The target was a DUF6483 family protein from Massilicoli timonensis.

Target sequence: MIRNQDDWLTGQIDTIIKLLAQLYFQDSKAITCLDESEKRNLYQEAMALMEKQAYQQLNQLLLEKAETRSKETLKLALHIYDRFNRLSDEELEKGAFSHNRLYGAVQELEKIYTNFFF

Starting binder sequence: MLKEIIRQYKRIKALQKYAEILKEQGASEEQYQEVIDLVDQRIYLLGQYLEYVKRELKKKGGNQ

The two are predicted to dock like this:
């Protein structure tokens, strides 16, 4: 499937994901694969929503859980948002989502997890 | 150490904003990609600095 028709937006989203991954996991690519210990109940709930193409509902779940500021939630959220960024807007629309909404989501995630810098 | 982390983070954010401005002003894909490559490089350098800080904190805090 061809990526989003506006490559600059997907690039900006990607840099935010990489930045957060670097800050918390010391590897901007650490979020691409989750190990077995990271596949817990929240992951299972997220995958169920992904399978149903409930992308906005999944986004809302991730941002809600991110308010706890746990590193485990951050890693899952970055993993999922990275997968969203690889989907087309046509696919994301099936779940009432888009790359524009994804950009807002990763910015919100960044705000939550970098608040102590400011 | 925290001051330097914040400085590097702010440099990355400034470059991300510059990339947005370039796209809004119709800059070429090549110009945009050069800035994004610089953002990626700066993210890598921040990671190296964070590893350095982590090691220094272990030394100063004993084994903790």
């Amino acid at each position: 499937m061809i990526r989003n028709q506006d490559d600059w937006l997907t690039g900006q989203i990607d840099t935010i994901i990489k930045l957060l991954a670097q800050l918390y996991f010391q590897d901007s690519k650490a979020i691409t694969c989750l190990d077995e210990s990271e596949k817990r109940n929240l992951y299972q709930e997220a995958m169920a929503l992904m399978e149903k193409q409930a992308y906005q509902q999944l986004n809302q779940l991730l941002l809600e859980k991110a308010e706890t500021r746990s590193k485990e939630t951050l890693k899952l959220a970055l993993h999922i948002y990275d997968r969203f960024n690889r989907l087309s807007d046509e696919e994301l629309e099936k779940g009432a989502f888009s790359h524009n909404r994804l950009y807002g989501a990763v910015q919100e995630l960044e705000k939550i997890y970098t608040n102590f810098f400011f | 150490m925290l001051k330097e982390i914040i400085r590097q983070y702010k440099r990355i954010k400034a470059l991300q904003k510059y990339a947005e401005i370039l796209k809004e002003q119709g800059a070429s894909e090549e110009q945009y990609q050069e800035v994004i490559d610089l953002v990626d490089q700066r993210i890598y350098l921040l990671g190296q600095y964070l590893e350095y800080v982590k090691r220094e904190l272990k030394k100063k805090g004993g084994n903790q």

Every structure and outcome here came from computational prediction, and none from an assay.

## Trial 1: V39I

We began with V39I, on the binder's second helix, where valine rested against the target's T15. Incorporating it was predicted to leave affinity about the same. Isoleucine made the same contact, so its extra carbon apparently found room but little to do. The starting design remained the reference, our name for the best design so far.

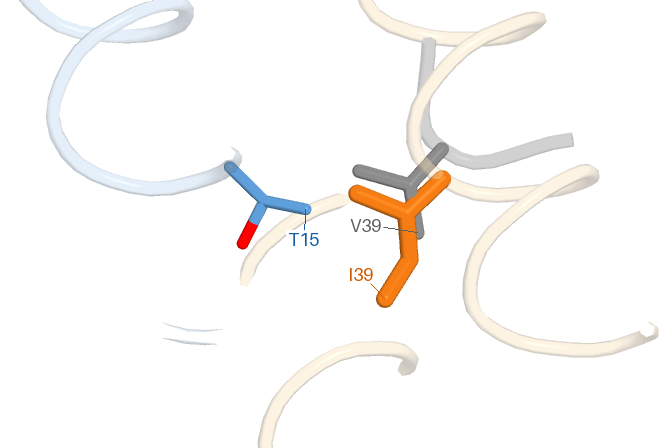
V39I beside the target's T15, with the old side chain in gray, the new one in orange and target residues in blue. Dashes in these pictures mark polar contacts in a single prediction; the text follows the consensus of the predictions, so the two can differ.

## Trial 2: I36V

One turn earlier, I36 also leaned on the target's T15. Given I36V, the model expected diminished binding. Valine kept no consistent contact, probably because it was too short to reach. New contacts elsewhere, with the target's W8 and Q26, did not compensate, and we kept isoleucine.

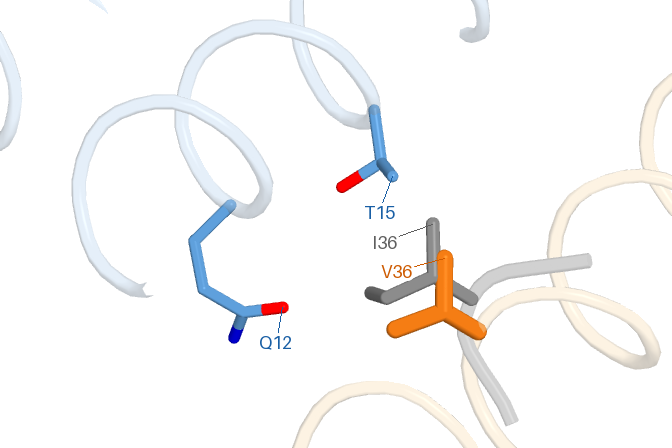
I36V with the target's Q12 and T15.

## Trial 3: G47N

Farther along that helix, G47 just grazed the target's Q22. The predicted effect of G47N was strongly unfavorable for binding. The model could no longer place the binder reliably. Glycine lets a helix approach a surface closely, and asparagine may have crowded that approach.

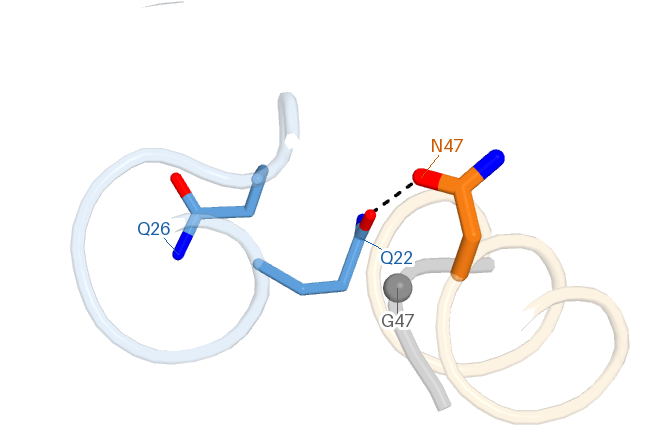
G47N with the target's Q22 and Q26.

## Trial 4: L46R

Next door, L46 lay against the target's L23. There was reason to expect that L46R made binding much weaker. No dependable arrangement of the complex emerged. The likely trouble was that a charged group, costly to strip of water, had replaced one half of a hydrophobic pairing.

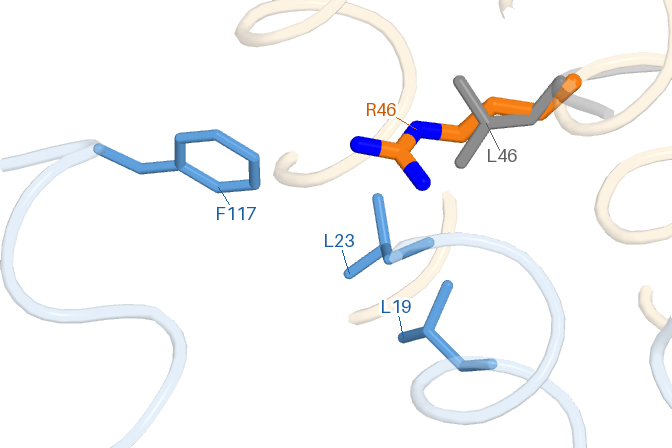
L46R laid onto the earlier design's pose, with the target's L19, L23 and F117.

## Trial 5: G47E

We returned to the glycine at the edge of the target's Q22. The G47E form was predicted to perform far worse than the reference. Glutamate did press against Q22, and the binder's L50 reached the target's Q26, but the binder's I43 lost the target's K18. Making room for a side chain may have disturbed the helix's seating.

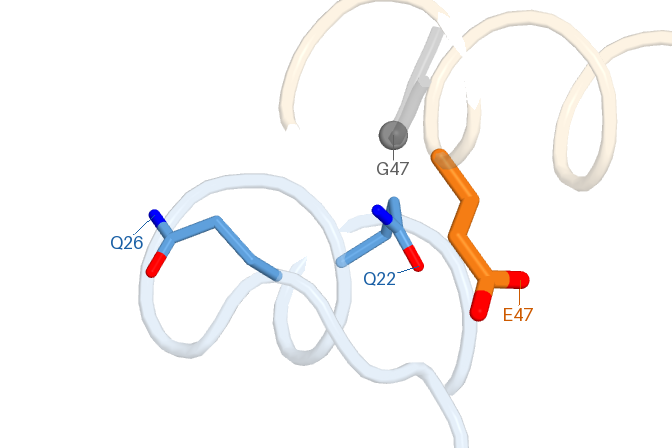
G47E with the target's Q22 and Q26.

## Trial 6: K10E

On the first helix, K10E reversed the charge of a lysine lying against the target's F118. Incorporating it was predicted to reduce affinity. Glutamate still touched F118, but the binder's Q16 and V39 lost their contacts with the target's T15. F118 ends the target chain, so its terminal carboxylate might have disfavored an acid nearby, though the contacts did not establish this.

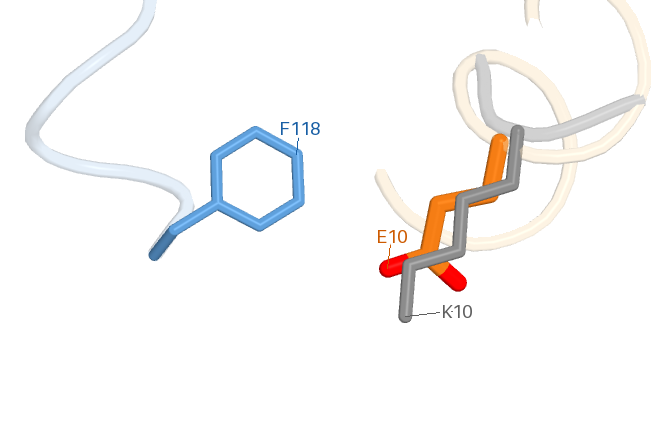
K10E with the target's F118.

## Trial 7: I43M

On the second helix, I43 nestled among the target's K18, L19 and Q22. Given I43M, the model expected poorer binding. Methionine met the same residues, yet the binder's D40 lost its salt bridge to K18, and its Q16 and V39 lost hold of the target's T15. The stiffer, branched isoleucine probably supported the surrounding contacts better.

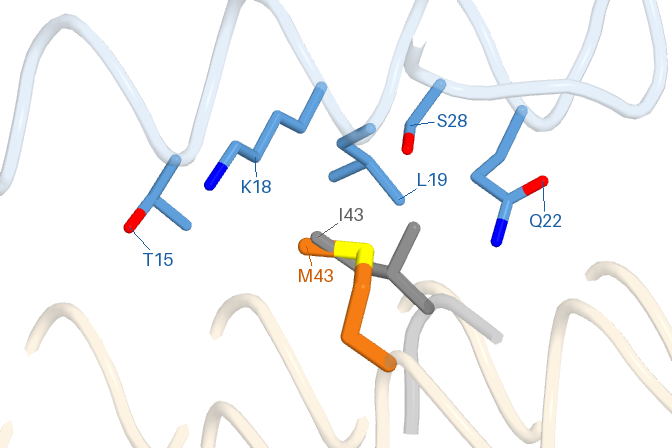
I43M with the target's T15, K18, L19, Q22 and S28.

## Trial 8: K54A

K54, late in the second helix, had no lasting contact with the target. The computed effect of K54A was unfavorable for binding. Alanine made no contact either. Elsewhere, the binder's Q16 lost its hydrogen bonds to the target's Q12 and T15, V39 left T15, and E20 gained a bond to Q12. Why a distant change did this was unclear.

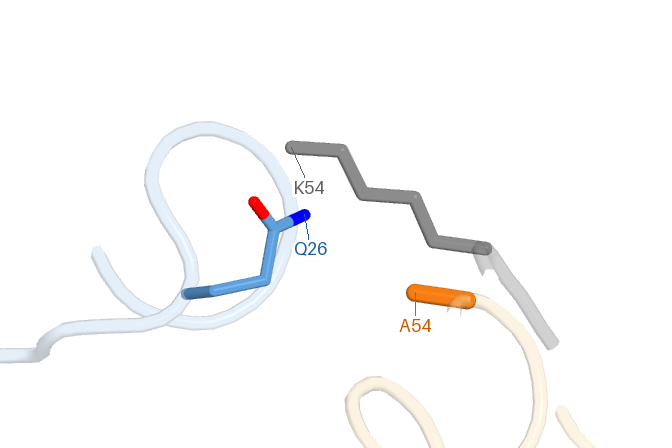
K54A with the target's Q26.

## Trial 9: G47S

G47S put serine in place of the glycine that brushed the target's Q22. There was reason to expect weaker binding. Serine took up contact with Q22 while the binder's I43 gave it up. The penalty was milder than with asparagine or glutamate, which suggested a space too tight for even a small side chain.

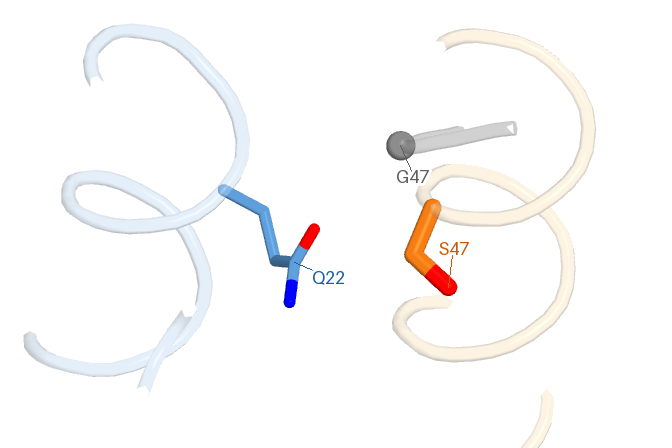
G47S with the target's Q22.

## Trial 10: I5W

Near the start of the first helix, I5 only skimmed the target's F117. In the prediction, the I5W form performed far worse than the reference. The model found no convincing way to seat it. Pairing two aromatic rings can help, but tryptophan was probably too bulky here.

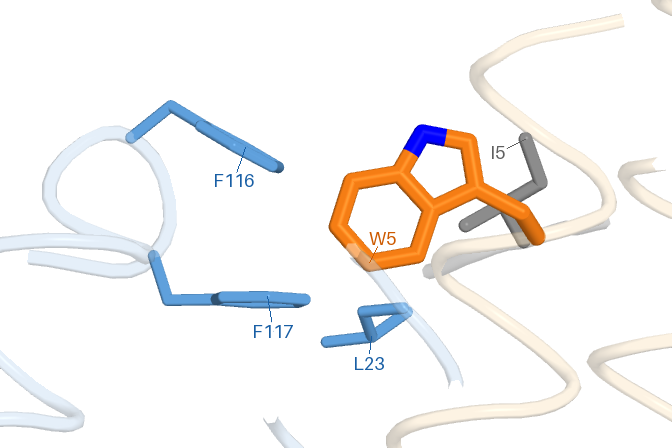
I5W with the target's L23, F116 and F117.

## Trial 11: L50F

On the second helix, L50 sat against the target's L23. Incorporating L50F was predicted to reduce affinity sharply. Phenylalanine only brushed the target's L23 and Q26, while the binder's Q16 lost its hydrogen bond to the target's T15 and V39 lost contact there. A flat, rigid ring seemingly could not fit as leucine had.

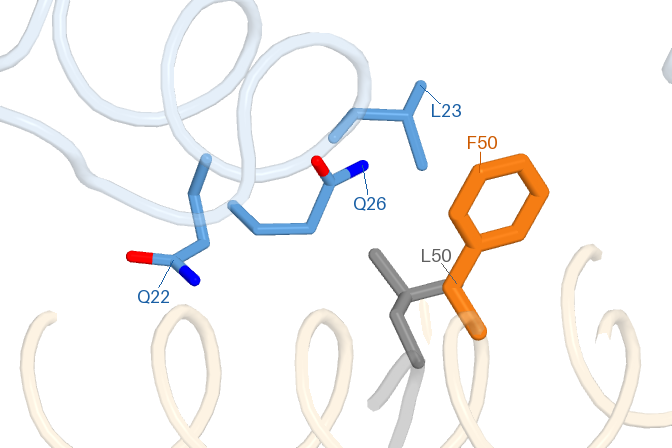
L50F with the target's Q22, L23 and Q26.

## Trial 12: Q16A

Q16, on the first helix, made a hydrogen bond to the target's T15 and a backbone hydrogen bond with its Q12. Given Q16A, the model expected essentially unaltered binding. Alanine rested on T15, and the binder moved somewhat. Its Y9 let go of the target's F117 and F118, and K10 of F118, while its L2, Y9 and K13 gained packing against the target's F117, E110 and I16, respectively. Gains and losses may have cancelled, and the reference stood.

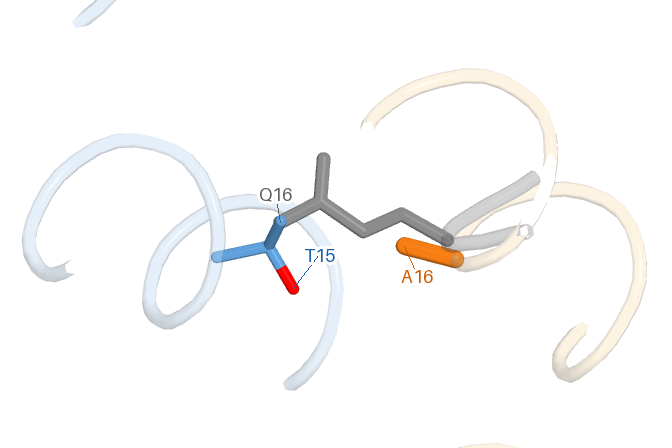
Q16A with the target's T15, the old binder laid onto the new pose.

## Trial 13: L50H

L50H revisited the leucine beside the target's L23. Its predicted effect was strongly unfavorable for binding. Histidine kept the contact and even hydrogen-bonded to the backbone of L23, but the binder's Q16 and V39 again lost their contacts with the target's T15. With both rings faring badly, shape seemed to matter more here than an added hydrogen bond.

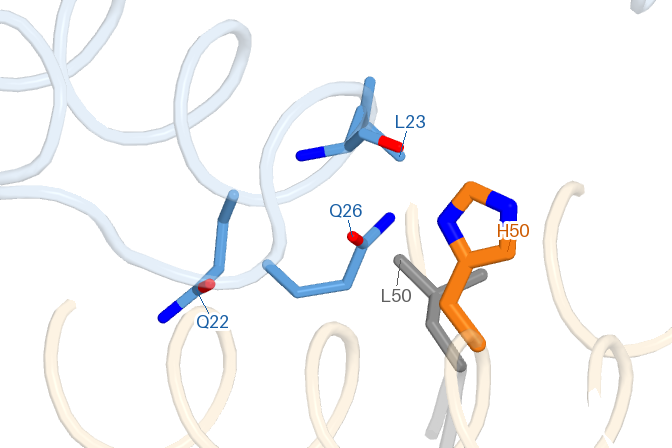
L50H with the target's Q22, L23 and Q26.

## Trial 14: Y9R

On the first helix, Y9 fitted among the target's L19, L23, T114, F117 and F118 and hydrogen-bonded to its E110. There was reason to expect that Y9R made binding much weaker. The binder's placement became uncertain. Arginine could in principle pair with E110, but it probably could not replace an aromatic ring in so hydrophobic a pocket.

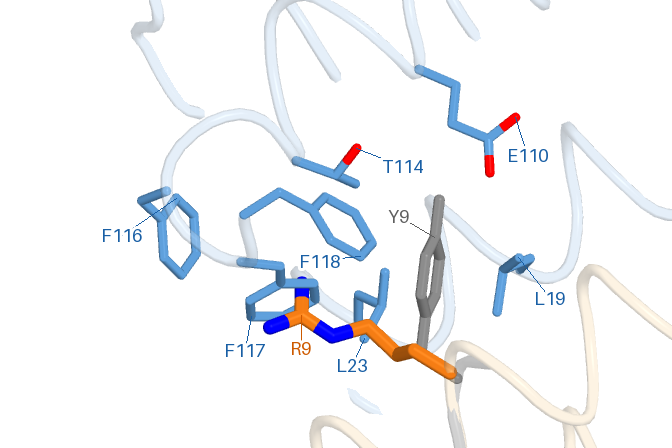
Y9R laid onto the earlier design's pose, with the target's L19, L23, E110, T114, F116, F117 and F118.

## Trial 15: I5Y

I5Y replaced the isoleucine that lightly touched the target's F117. This form was predicted to perform far worse than the reference. The binder adopted another pose, in which tyrosine had no sustained target contact. As with tryptophan, a large ring seemed incompatible with the original fit.

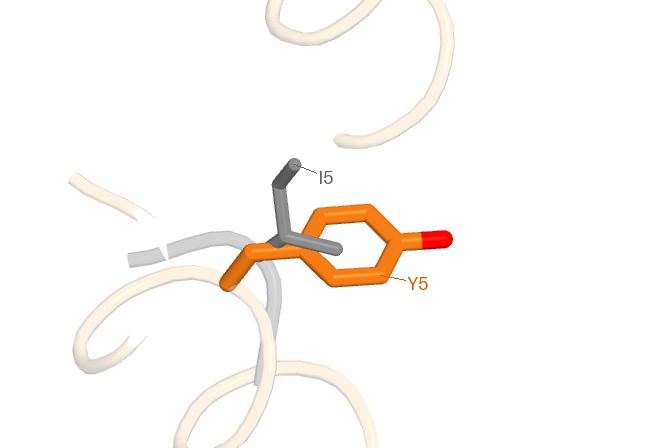
I5Y, with the old binder laid onto the new pose and no target residue near enough to draw.

## Trial 16: K13E

K13, on the first helix, lay along the target's E110 and formed a salt bridge with it. Incorporating K13E was predicted to reduce affinity greatly. The model gave no trustworthy complex. Most likely, an attraction had become a repulsion between two acids.

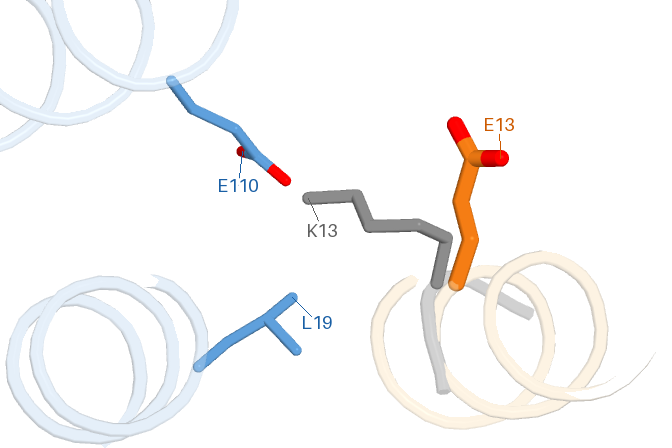
K13E laid onto the earlier design's pose, with the target's L19 and E110.

## Trial 17: K23H

Toward the end of the first helix, K23 rested on the target's W8. Given K23H, the model expected improved binding. Histidine kept that contact and added a hydrogen bond to W8, while the binder's Y9 gained packing against the target's E110. A compact polar ring probably suited tryptophan better than a flexible lysine did. We carried K23H forward as the new reference.

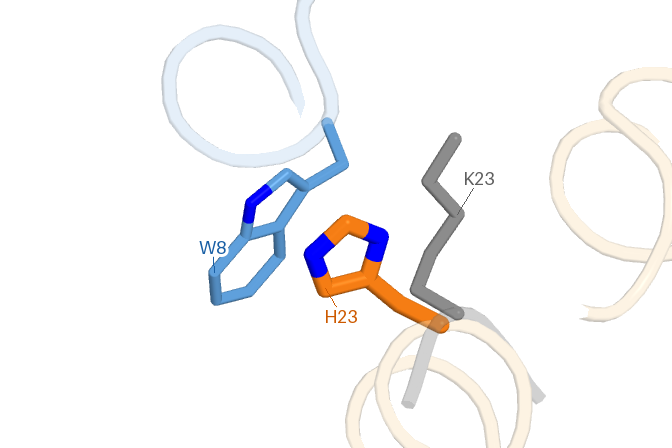
K23H with the target's W8.

## Trial 18: I36F

With H23 in place, I36F replaced the isoleucine that leaned on the target's T15. The predicted effect was favorable for binding. Phenylalanine spread across the target's W8, G11, Q12 and T15, and the binder's Q16 gained packing against Q12, although its Y9 lost the extra packing on E110. The ring likely filled the hollow above G11, which has no side chain, and that fitted the earlier loss with the smaller valine. We kept this change too.

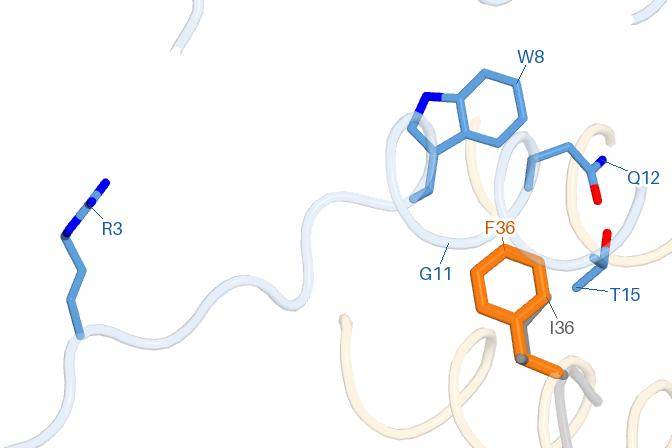
I36F with the target's R3, W8, G11, Q12 and T15.

## What the target wanted

The best design carried K23H and I36F. Its modelled interface was confident, and it was predicted to bind far better than the starting design.

Final binder sequence: MLKEIIRQYKRIKALQKYAEILHEQGASEEQYQEVFDLVDQRIYLLGQYLEYVKRELKKKGGNQ

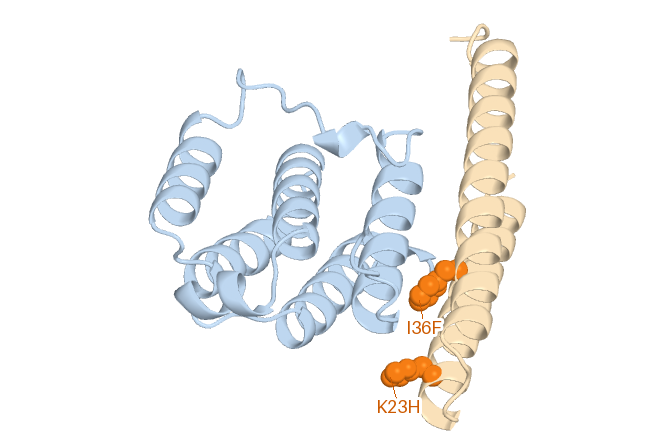
The final complex, with the target in pale blue, the binder in pale orange and the side chains that differ from the start as orange spheres.

The predictions favored rings near the target's W8: a histidine at binder position 23 that could hydrogen-bond to it, and a phenylalanine at 36 that also covered the target's G11, Q12 and T15. The binder's E20 and Y32 flanked W8 too, but were never varied.

Around the target's L19, L23 and F117, the predictions favored the existing close fit. That meant tyrosine at binder position 9, branched hydrophobic side chains at 43, 46 and 50, and glycine at 47. Lysine at 13 supplied the positive charge for the target's E110. The binder's D40 paired with the target's K18, though that position went untested. Position 39 accepted valine or isoleucine, and 16 accepted alanine with some repositioning.

The predictions argued against large rings at binder position 5, rings at 50, arginine at 9 or 46, glutamate at 10 or 13, and each side chain tried at 47. They also disfavored valine at 36, methionine at 43 and, for unclear reasons, alanine at 54. An added contact tended to help only when the surrounding fit survived it.